Scientist: The target is a winged helix family two-component transcriptional regulator from the Microgenomates group, and the binder is an antibody Fv.

Target: MYKILVAEDDKLLANAYKVKLAREGYDVLIAADGNEVISTIDNFVPDLIVLDLIMPKTDGFLVLEHLKKSDKWKNVPVLVSSNLSQSEDIVRATKLGADDYIVKSDLSMKVLGDKIKALLLKKGTPKP

Starting design: VH: EVQLVQSGAEVKKPGESLKISCKGSGYEFQLVENGWVRQMPGKGLEWMGMILPVASSKRYSPSFQGQVTISADKSITTAYLQWSSLKASDTAMYYCARIDDLDGSNILDPWGQGTLVTVSS VL: DIVMTQTPLSSPVTLGQPASISCRSSQSLVGIYGNNDLSWLQQRPGQPPRLLIYKGSDRFSGVPDRFSGSGAGTDFTLKISRVEAEDVGVYYCMQDLNGTFTFGGGTKVEIK

Predicted starting complex, target first:
């Protein structure tokens, strides 16, 4: 059973993610901000992280950078799910190591599930 | 039980605006996607687009992008389909449907009863 | 854009005889989970559509076992083993592969 950590501060949206992904057979833990990501990741040991770039008191780009510089976590796929929709934001996230990106205004639960499954199927692919 | 109840039939003239509704009950409306389907008289089904209310996210079929507006009001568990300026070619039956996740597949169940829109000069 | 092509356009059948409806997609409907993202709908005269089959072959709840779906990838078939008077209507295939939907053109089943 794959473990998915969802970093999302909107409780209703986080629950929508949890319901969708649990139906697909994933073990899902919600983190409401970057501090919860850091405090829970060592115990939960996720196989994939869904990361909002904009959360209260959290710069999600810094969280992404931290995860991708960590020897322990750099190979865990990160799917960004964010309201930031400008090409510059997407390019910046990609350069920091985001493995895929969803713009929340275009959110589809089918596409979310498909992207997560695709990234998990590529799990173990070496990163540079 | 899950139900979708649509607003009543409409008779309009070209150039008029219109907003039709689809009220959901028996499920967590804001967490579930709702979609719209057009059926022109004597024709098949056409996908128009959908909304996920909790995220205010919308996805339109390319044929309908810019032609209609899909929206929702979570407080009254109601989705809407809206035209700013109707054309005679908008004469059709319009269905709403709940998009449900069944074993990893999206299905349309249930459907609303339909709203007939007639646009004639 | 995924194009869905149904044949035949009309299928007049004798009561109690079988009917067979074909649906072809312009690309494979096998999703990332290995499922065929293909459904069949029935629309009786004057009624909204209803779901019959999903995942290419799975019967939806309450659908009689005379309805069966088969096929994979790009080529799918709906069969009605013995057509009853209540089966008159238009049947549509529908794909859900990429978070959107496309319908086939429909097949009218009628009693001759």
């Amino acid at each position: 059973m794959y473990k998915i950590l969802v970093a999302e501060d909107d409780k209703l949206l986080a629950n929508a993610y949890k319901v969708k992904l649990a139906r697909e057979g994933y073990d899902v833990l919600i983190a409401a901000d970057g501090n919860e990501v850091i405090s829970t990741i060592d115990n939960f040991v996720p196989d994939l992280i869904v990361l909002d770039l904009i959360m209260p008191k959290t710069d999600g780009f810094l969280v992404l950078e931290h995860l991708k510089k960590s020897d322990k976590w750099k190979n865990v796929p990160v799917l960004v799910s964010s309201n930031l929709s400008q090409s510059e934001d997407i390019v910046r996230a990609t350069k920091l190591g985001a493995d895929d990106y969803i713009v929340k205004s275009d959110l589809s639960m089918k596409v979310l599930g498909d992207k997560i499954k695709a990234l998990l199927l590529k799990k173990g692919t070496p990163k540079p | 039980e899950v139900q979708l109840v649509q607003s009543g039939a409409e008779v309009k003239k070209p150039g008029e605006s219109l907003k039709i509704s689809c009220k959901g009950s028996g499920y967590e409306f804001q967490l579930v996607e709702n979609g719209w389907v057009r059926q022109m008289p004597g024709k098949g089904l056409e996908w128009m687009g959908m909304i996920l209310p909790v995220a205010s996210s919308k996805r339109y079929s390319p044929s309908f992008q810019g032609q209609v507006t899909i929206s929702a009001d979570k407080s009254i568990t109601t989705a809407y389909l809206q035209w700013s300026s109707l054309k005679a070619s908008d004469t059709a039956m319009y269905y709403c449907a709940r998009i449900d996740d069944l074993d990893g597949s999206n299905i349309l169940d249930p459907w609303g009863q339909g709203t007939l829109v007639t646009v004639s000069s | 854009d995924i194009v869905m092509t149904q044949t035949p356009l009309s299928s007049p059948v004798t009561l109690g005889q079988p009917a067979s409806i074909s649906c072809r997609s312009s690309q494979s409907l096998v999703g990332i989970y290995g499922n065929n993202d293909l459904s069949w709908l029935q629309q009786r005269p004057g009624q909204p559509p209803r779901l019959l089959i999903y995942k290419g072959s799975d019967r939806f709840s309450g659908v009689p076992d005379r309805f069966s779906g088969s096929g994979a990838g790009t080529d799918f078939t709906l069969k009605i083993s013995r057509v009853e008077a209540e089966d008159v209507g238009v049947y549509y295939c529908m794909q859900d592969l990429n978070g959107t939907f496309t319908f086939g053109g429909g097949t009218k089943v009628e009693i001759k």

How does the antibody sit?

Colleague: All structures and binding effects here are computed predictions, not laboratory measurements. Numbering runs sequentially along each chain, with H: and L: marking heavy and light chains and target residues unprefixed.

H:Leu31 and H:Val54 rest on the helix carrying Leu12, Leu13 and Ala16, and CDR-H2 follows Ser105 through Met109. CDR-H3 aspartates pair with Lys20 and Arg23, while CDR-L1 covers the helix from Lys110 to Leu121.

Scientist: What happens with H:E33L, H:D100Y and L:I32V?

Colleague: H:Glu33 hydrogen-bonds to the Met109 backbone, H:Asp100 pairs with Arg23, and L:Ile32 lies against Asp114, Lys117, Ala118 and Leu121. The mutant is predicted to bind far worse. It has no reliable pose, so lost polar contacts are only a possible explanation.

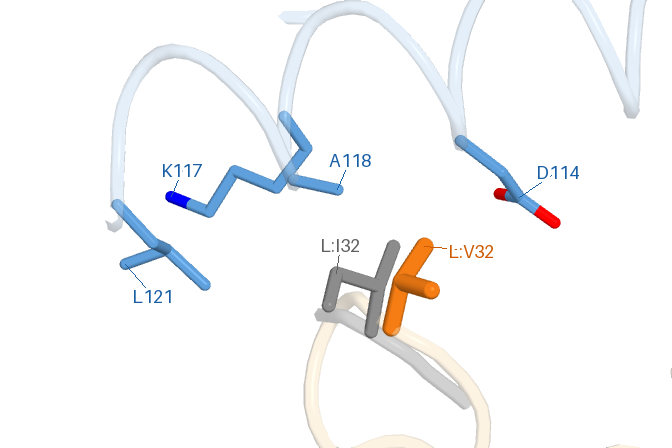
L:I32V overlaid on the parent pose near Asp114, Lys117, Ala118 and Leu121, with the old side chain gray, the new orange and target residues blue. Only one of the repeated predictions is pictured each time, with dashes for its possible hydrogen bonds; the text follows the consensus of the predictions, so the two can differ.

Scientist: And H:V54L, L:Y33E, L:L97N and L:N98F?

Colleague: H:Val54 touches Leu12 and Leu13. L:Tyr33 hydrogen-bonds to Glu24 and the Gly113 backbone and leans on Lys117. L:Leu97 grazes Lys110 and Asp114, and L:Asn98 grazes Val111. Predicted binding is much weaker. The placement is uncertain, but the new glutamate might repel Glu24.

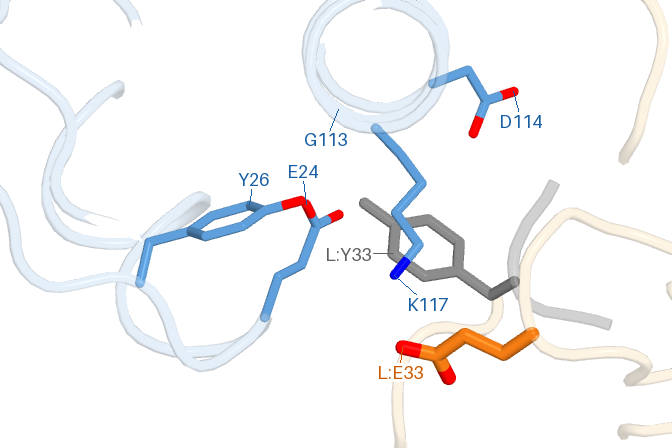
L:Y33E overlaid on the parent pose near Glu24, Gly113 and Lys117.

Scientist: What about L:Y33F, L:D96L, L:L97I and L:G99L?

Colleague: The tyrosine bonds to Glu24 and Gly113, while the three CDR-L3 residues skim Lys110 and its surroundings. This mutant comes out far behind in the prediction, without a dependable pose. Losing the hydroxyl could matter, as could crowding where glycine was.

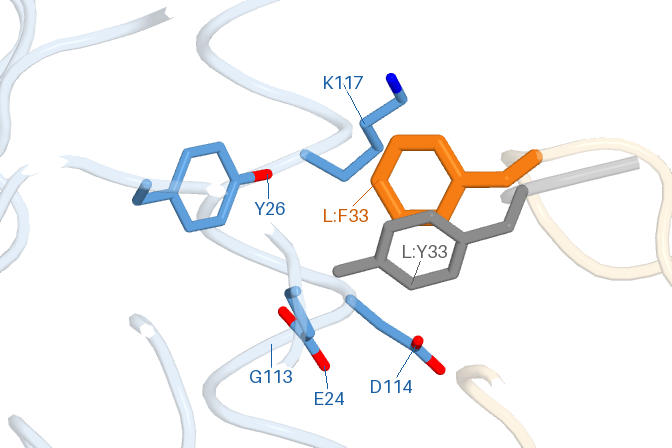
L:Y33F beside Glu24, Gly113 and Lys117, superimposed on the parent pose.

Scientist: Suppose we combine H:R59E, L:I32L, L:Y33R and L:D96E.

Colleague: H:Arg59 rests on Ser108, both CDR-L1 residues touch Lys117, and L:Asp96 brushes Lys110. The combination is predicted to bind much worse. No clear arrangement emerges, though arginine beside Lys117 could be unfavorable.

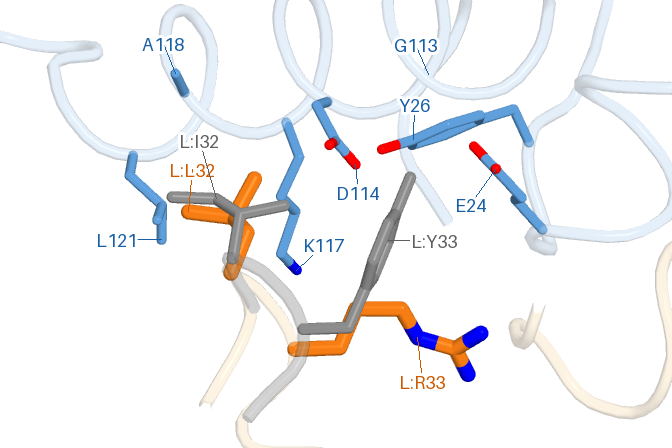
L:I32L and L:Y33R overlaid on the parent pose near Glu24, Asp114 and Lys117.

Scientist: How do H:V54I, H:R59S and L:I32D fare?

Colleague: The original residues meet Leu12 and Leu13, Ser108, and the surface around Ala118, respectively. Predicted binding is far weaker, and the pose is unresolved. Aspartate plausibly suits neither that partly hydrophobic surface nor nearby Asp114.

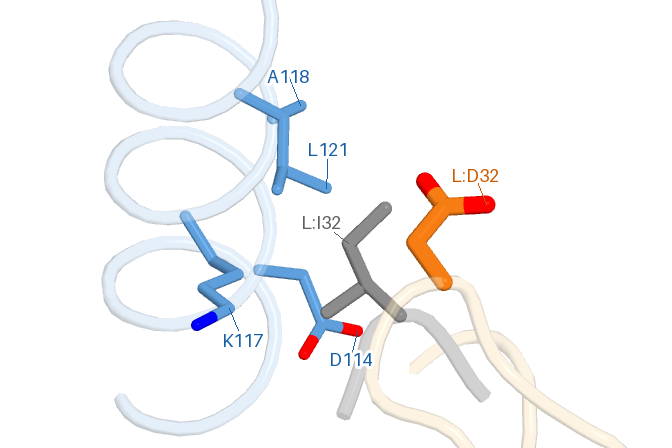
L:I32D beside Asp114, Ala118 and Leu121, superimposed on the parent pose.

Scientist: And H:R59K, L:D96E and L:N98R?

Colleague: H:Arg59 sits against Ser108, while L:Asp96 and L:Asn98 just reach Lys110 and Val111. The mutant comes out behind in the prediction. L:Glu96 gains a salt bridge to Lys110, but H:Lys59 only grazes Val111, and L:Arg98 makes little contact. Positive charge alone may not replace arginine's broad, flat tip.

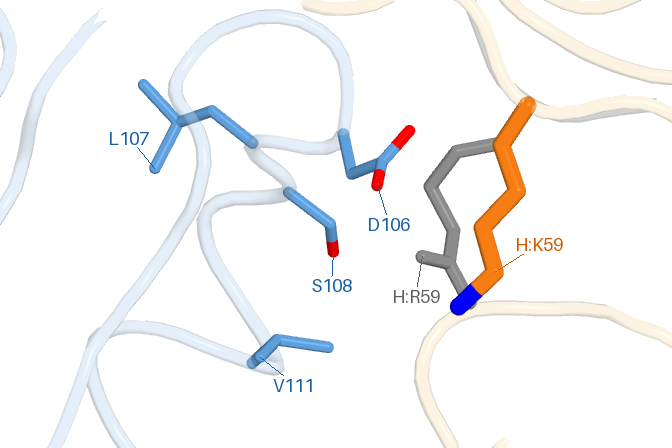
H:R59K with Asp106, Leu107, Ser108 and Val111.

Scientist: What of H:E33G, H:L52F, H:R59Y and H:D101R?

Colleague: H:Glu33 bonds to Met109, H:Leu52 contacts Leu107 and Met109, H:Arg59 meets Ser108, and H:Asp101 pairs with Lys20. This mutant is predicted to bind far worse. Its contacts cannot be trusted, but reversing a charge beside Lys20 is one plausible cost.

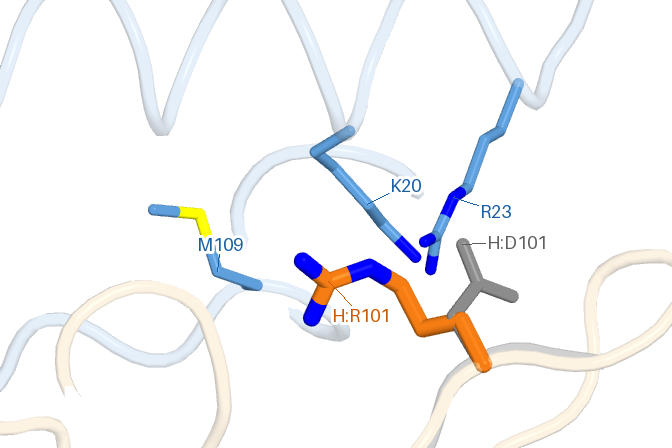
H:D101R overlaid on the parent pose near Lys20, Arg23 and Met109.

Scientist: What do H:L31F, H:V54A and L:D37N do?

Colleague: H:Leu31 touches Ala16, H:Val54 covers Leu12 and Leu13, and L:Asp37 forms a salt bridge with Lys110. Predicted binding is much weaker. H:Phe31 reaches Asn15, Ala16 and Val19, H:Ala54 keeps only Leu12, and L:Asn37 hydrogen-bonds to Lys110. CDR-H2 also loses packing along Ser105 to Leu107, suggesting a less well seated loop.

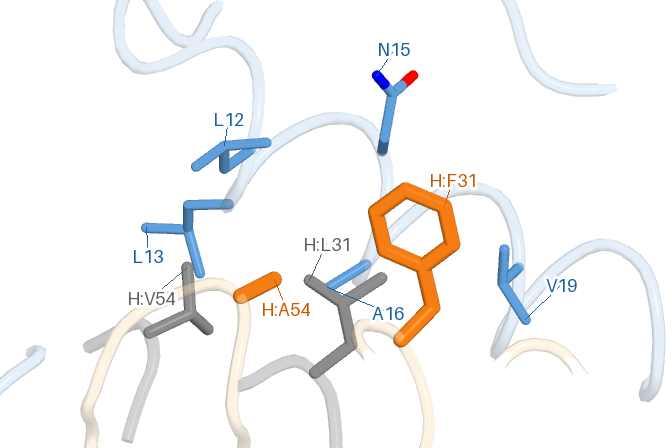
H:L31F and H:V54A with Leu12, Leu13, Asn15, Ala16 and Val19.

Scientist: Consider H:K58N, H:R59Y, L:Y33N and L:G99D.

Colleague: H:Lys58 bonds to Ser105 backbone to backbone, H:Arg59 meets Ser108, L:Tyr33 links Glu24 and Gly113, and L:Gly99 skims Ser108, Lys110 and Val111. The mutant falls far behind in the prediction, with no settled placement. Asparagine may be too short to span the tyrosine's partners.

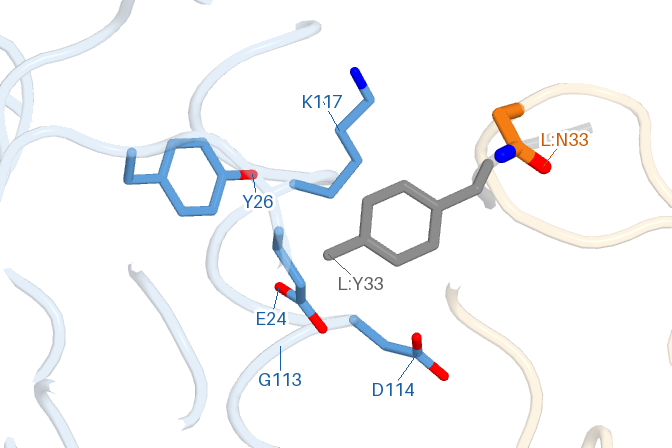
L:Y33N overlaid on the parent pose near Glu24, Gly113 and Lys117.

Scientist: And H:L31H, H:D101E, H:N106R and L:D37R?

Colleague: H:Leu31 meets Ala16, H:Asp101 pairs with Lys20, and both H:Asn106 and L:Asp37 contact Lys110. Predicted binding is far weaker. There is no credible pose, although two arginines near Lys110 would probably repel it.

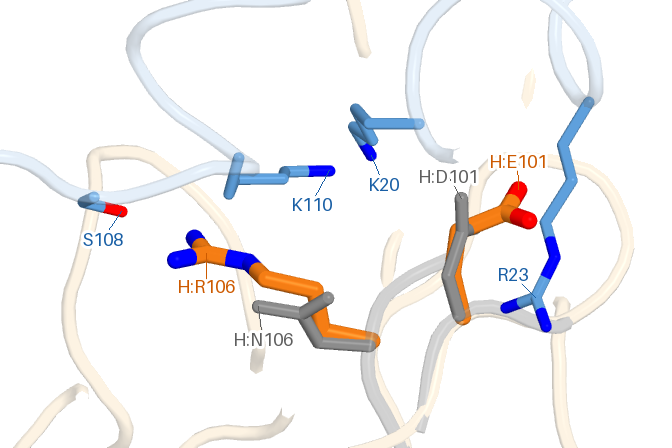
H:D101E and H:N106R near Lys20, Arg23 and Lys110, superimposed on the parent pose.

Scientist: How about H:L31F, H:S57A, H:G104T and H:N106D?

Colleague: H:Leu31 touches Ala16, and H:Ser57 lies along Ser105 to Leu107, bonding to the Leu107 backbone. H:Gly104 grazes Lys110, and H:Asn106 rests against it. This mutant is predicted to bind better and becomes the parent sequence.

H:Phe31 spans Leu12 and Ala16, H:Ala57 retains packing on Asp106 and Leu107, H:Thr104 brushes Glu24 and Lys110, and H:Asp106 stays against Lys110. The serine's hydrogen bond and the H:Asp100 salt bridge to Arg23 disappear. Wider hydrophobic coverage and negative charge near Lys110 may compensate, but no substitution is isolated.

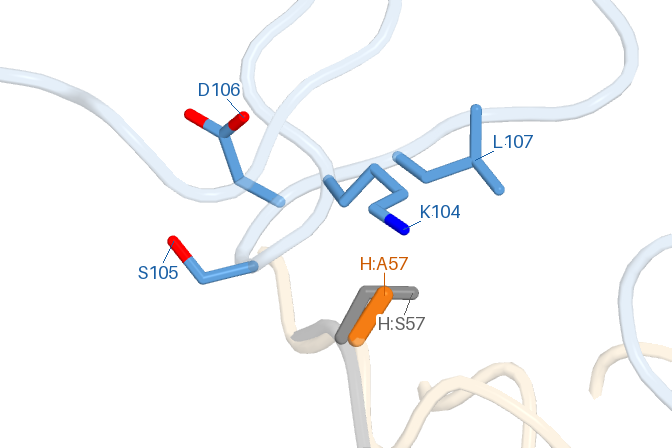
H:S57A with Lys104, Ser105, Asp106 and Leu107.

Scientist: From that parent sequence, what about H:Q30E, H:A55L and L:Y33N?

Colleague: H:Gln30 just reaches Leu12, H:Ala55 skims Leu13, Lys104 and Leu107, and L:Tyr33 still bonds to Glu24 and Gly113. The mutant comes out far behind in the prediction. Its pose is unreliable, with loss of the tyrosine again a suspect.

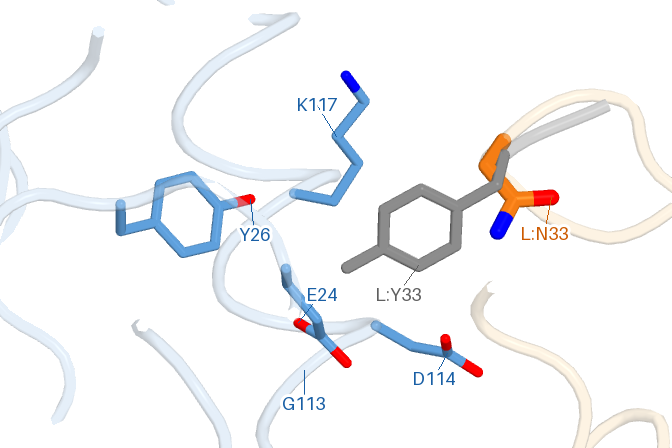
L:Y33N beside Glu24, Gly113 and Lys117, superimposed on the parent pose.

Scientist: And H:L52V, H:S56R and H:R59Q?

Colleague: H:Leu52 contacts Leu107 and Met109, and H:Ser56 grazes Ser105. H:Arg59 now lies against Asp106 and Ser108 and bonds to the Leu107 backbone. Predicted binding is weaker. H:Val52 scarcely reaches its partners, H:Arg56 finds no lasting contact, and H:Gln59 bonds to the Asp106 backbone. Thinner CDR-H2 packing seems to outweigh the contacts CDR-H3 gains with Arg23.

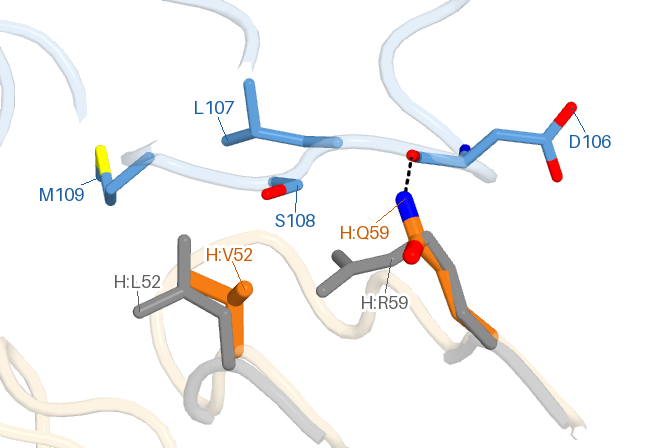
H:R59Q and H:L52V with Asp106, Leu107, Ser108 and Met109.

Scientist: What happens with H:R59Y, H:D101E and L:L97N?

Colleague: H:Arg59 holds Asp106 through Ser108, H:Asp101 pairs with Lys20 near Glu24, and L:Leu97 brushes Lys110 and Asp114. The mutant is predicted to bind much worse. Without a trustworthy pose, the lost arginine contacts or a longer acid approaching Glu24 remain guesses.

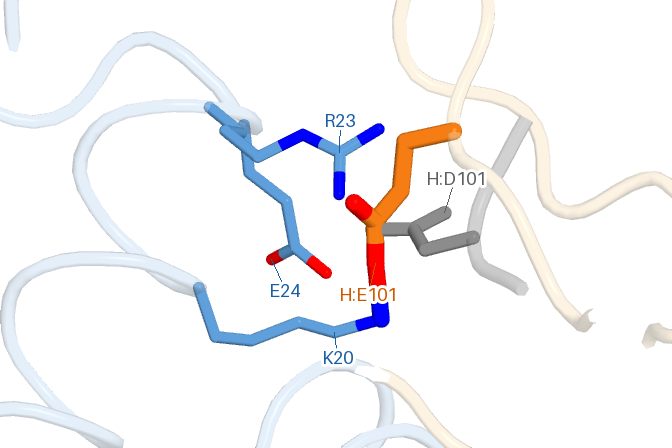
H:D101E with Lys20, Arg23 and Glu24.

Scientist: How do H:V32N, L:I32V and L:D37Y fare?

Colleague: H:Val32 has no consistent target contact, L:Ile32 covers Asp114, Lys117, Ala118 and Leu121, and L:Asp37 pairs with Lys110. This mutant comes out ahead in the prediction and becomes the parent sequence.

H:Asn32 also lacks a steady partner, L:Val32 gives up Leu121, and L:Tyr37 lies against Lys110. The H:Glu33 bond to Met109 is lost. An aromatic ring may suit lysine's long hydrocarbon stem, though the contacts do not fully explain the gain.

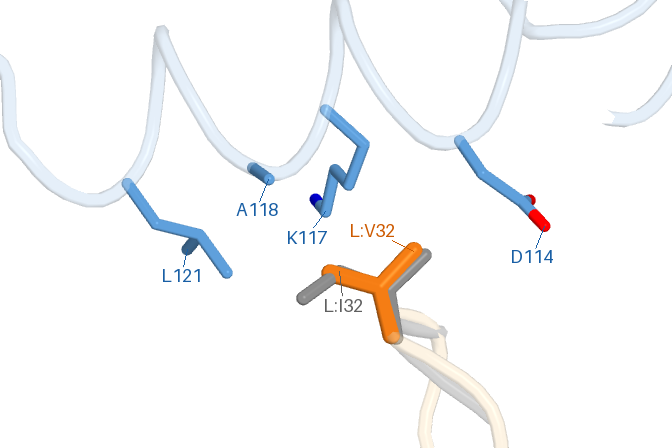
L:I32V with Asp114, Lys117, Ala118 and Leu121.

Scientist: What about the reversions H:F31L, H:A57S, H:T104G and L:Y37D?

Colleague: H:Phe31 covers Leu12 and Ala16, and H:Ala57 meets Asp106 and Leu107. H:Thr104 now makes a backbone hydrogen bond with Lys110, which L:Tyr37 also touches. Predicted binding is weaker. H:Ser57 and L:Asp37 recover their polar contacts, but H:Leu31 loses Leu12, and Lys110 loses the backbone hydrogen bonds involving heavy position 104 and L:Asp96. Those losses may outweigh what returns.

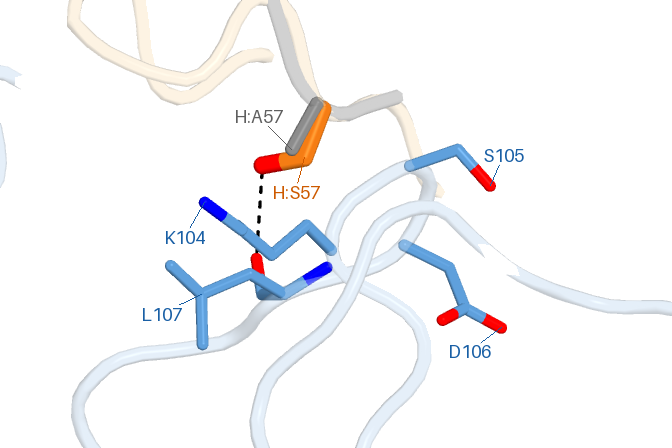
H:A57S with Lys104, Ser105, Asp106 and Leu107.

Scientist: Which design is best overall?

Colleague: The current parent sequence, carrying H:L31F, H:V32N, H:S57A, H:G104T, H:N106D, L:I32V and L:D37Y. It is predicted to bind better than the start, with a confidently modelled interface.

Final design: VH: EVQLVQSGAEVKKPGESLKISCKGSGYEFQFNENGWVRQMPGKGLEWMGMILPVASAKRYSPSFQGQVTISADKSITTAYLQWSSLKASDTAMYYCARIDDLDTSDILDPWGQGTLVTVSS VL: DIVMTQTPLSSPVTLGQPASISCRSSQSLVGVYGNNYLSWLQQRPGQPPRLLIYKGSDRFSGVPDRFSGSGAGTDFTLKISRVEAEDVGVYYCMQDLNGTFTFGGGTKVEIK

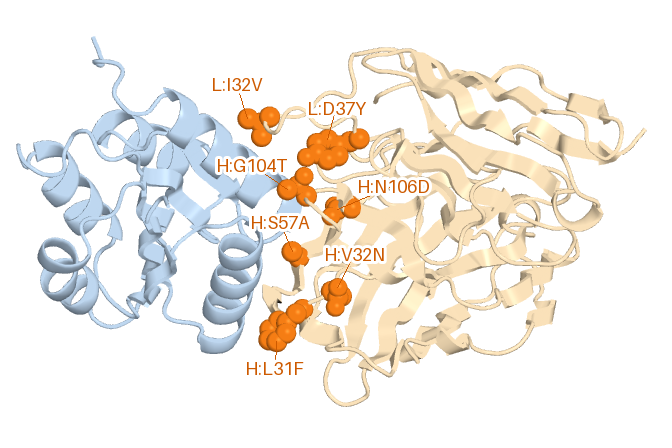
The final complex, with the target pale blue, the binder pale orange and side chains that differ from the start as orange spheres.

Scientist: What does this target want from a binder?

Colleague: The predictions favor hydrophobic side chains on two patches: H:Phe31 and H:Val54 on Leu12, Leu13 and Ala16, and H:Leu52 on Leu107 and Met109. Along the Ser105 to Ser108 loop they favor small H:Ala57, the H:Lys58 backbone bond and H:Arg59. They also favor H:Asp101 facing Lys20, L:Tyr33 between Glu24 and Lys117, and aliphatic L:Val32 over Ala118. Lys110 is enclosed by a mix of polar, acidic and aromatic residues: H:Thr104, H:Asp106, L:Asp96 and L:Tyr37.

Since substitutions always come in groups, individual preferences are inferences. Still, the predictions argue against replacing L:Tyr33, H:Arg59, H:Leu52, H:Val54 or H:Asp101, and against adding positive charge beside Lys20 or Lys110.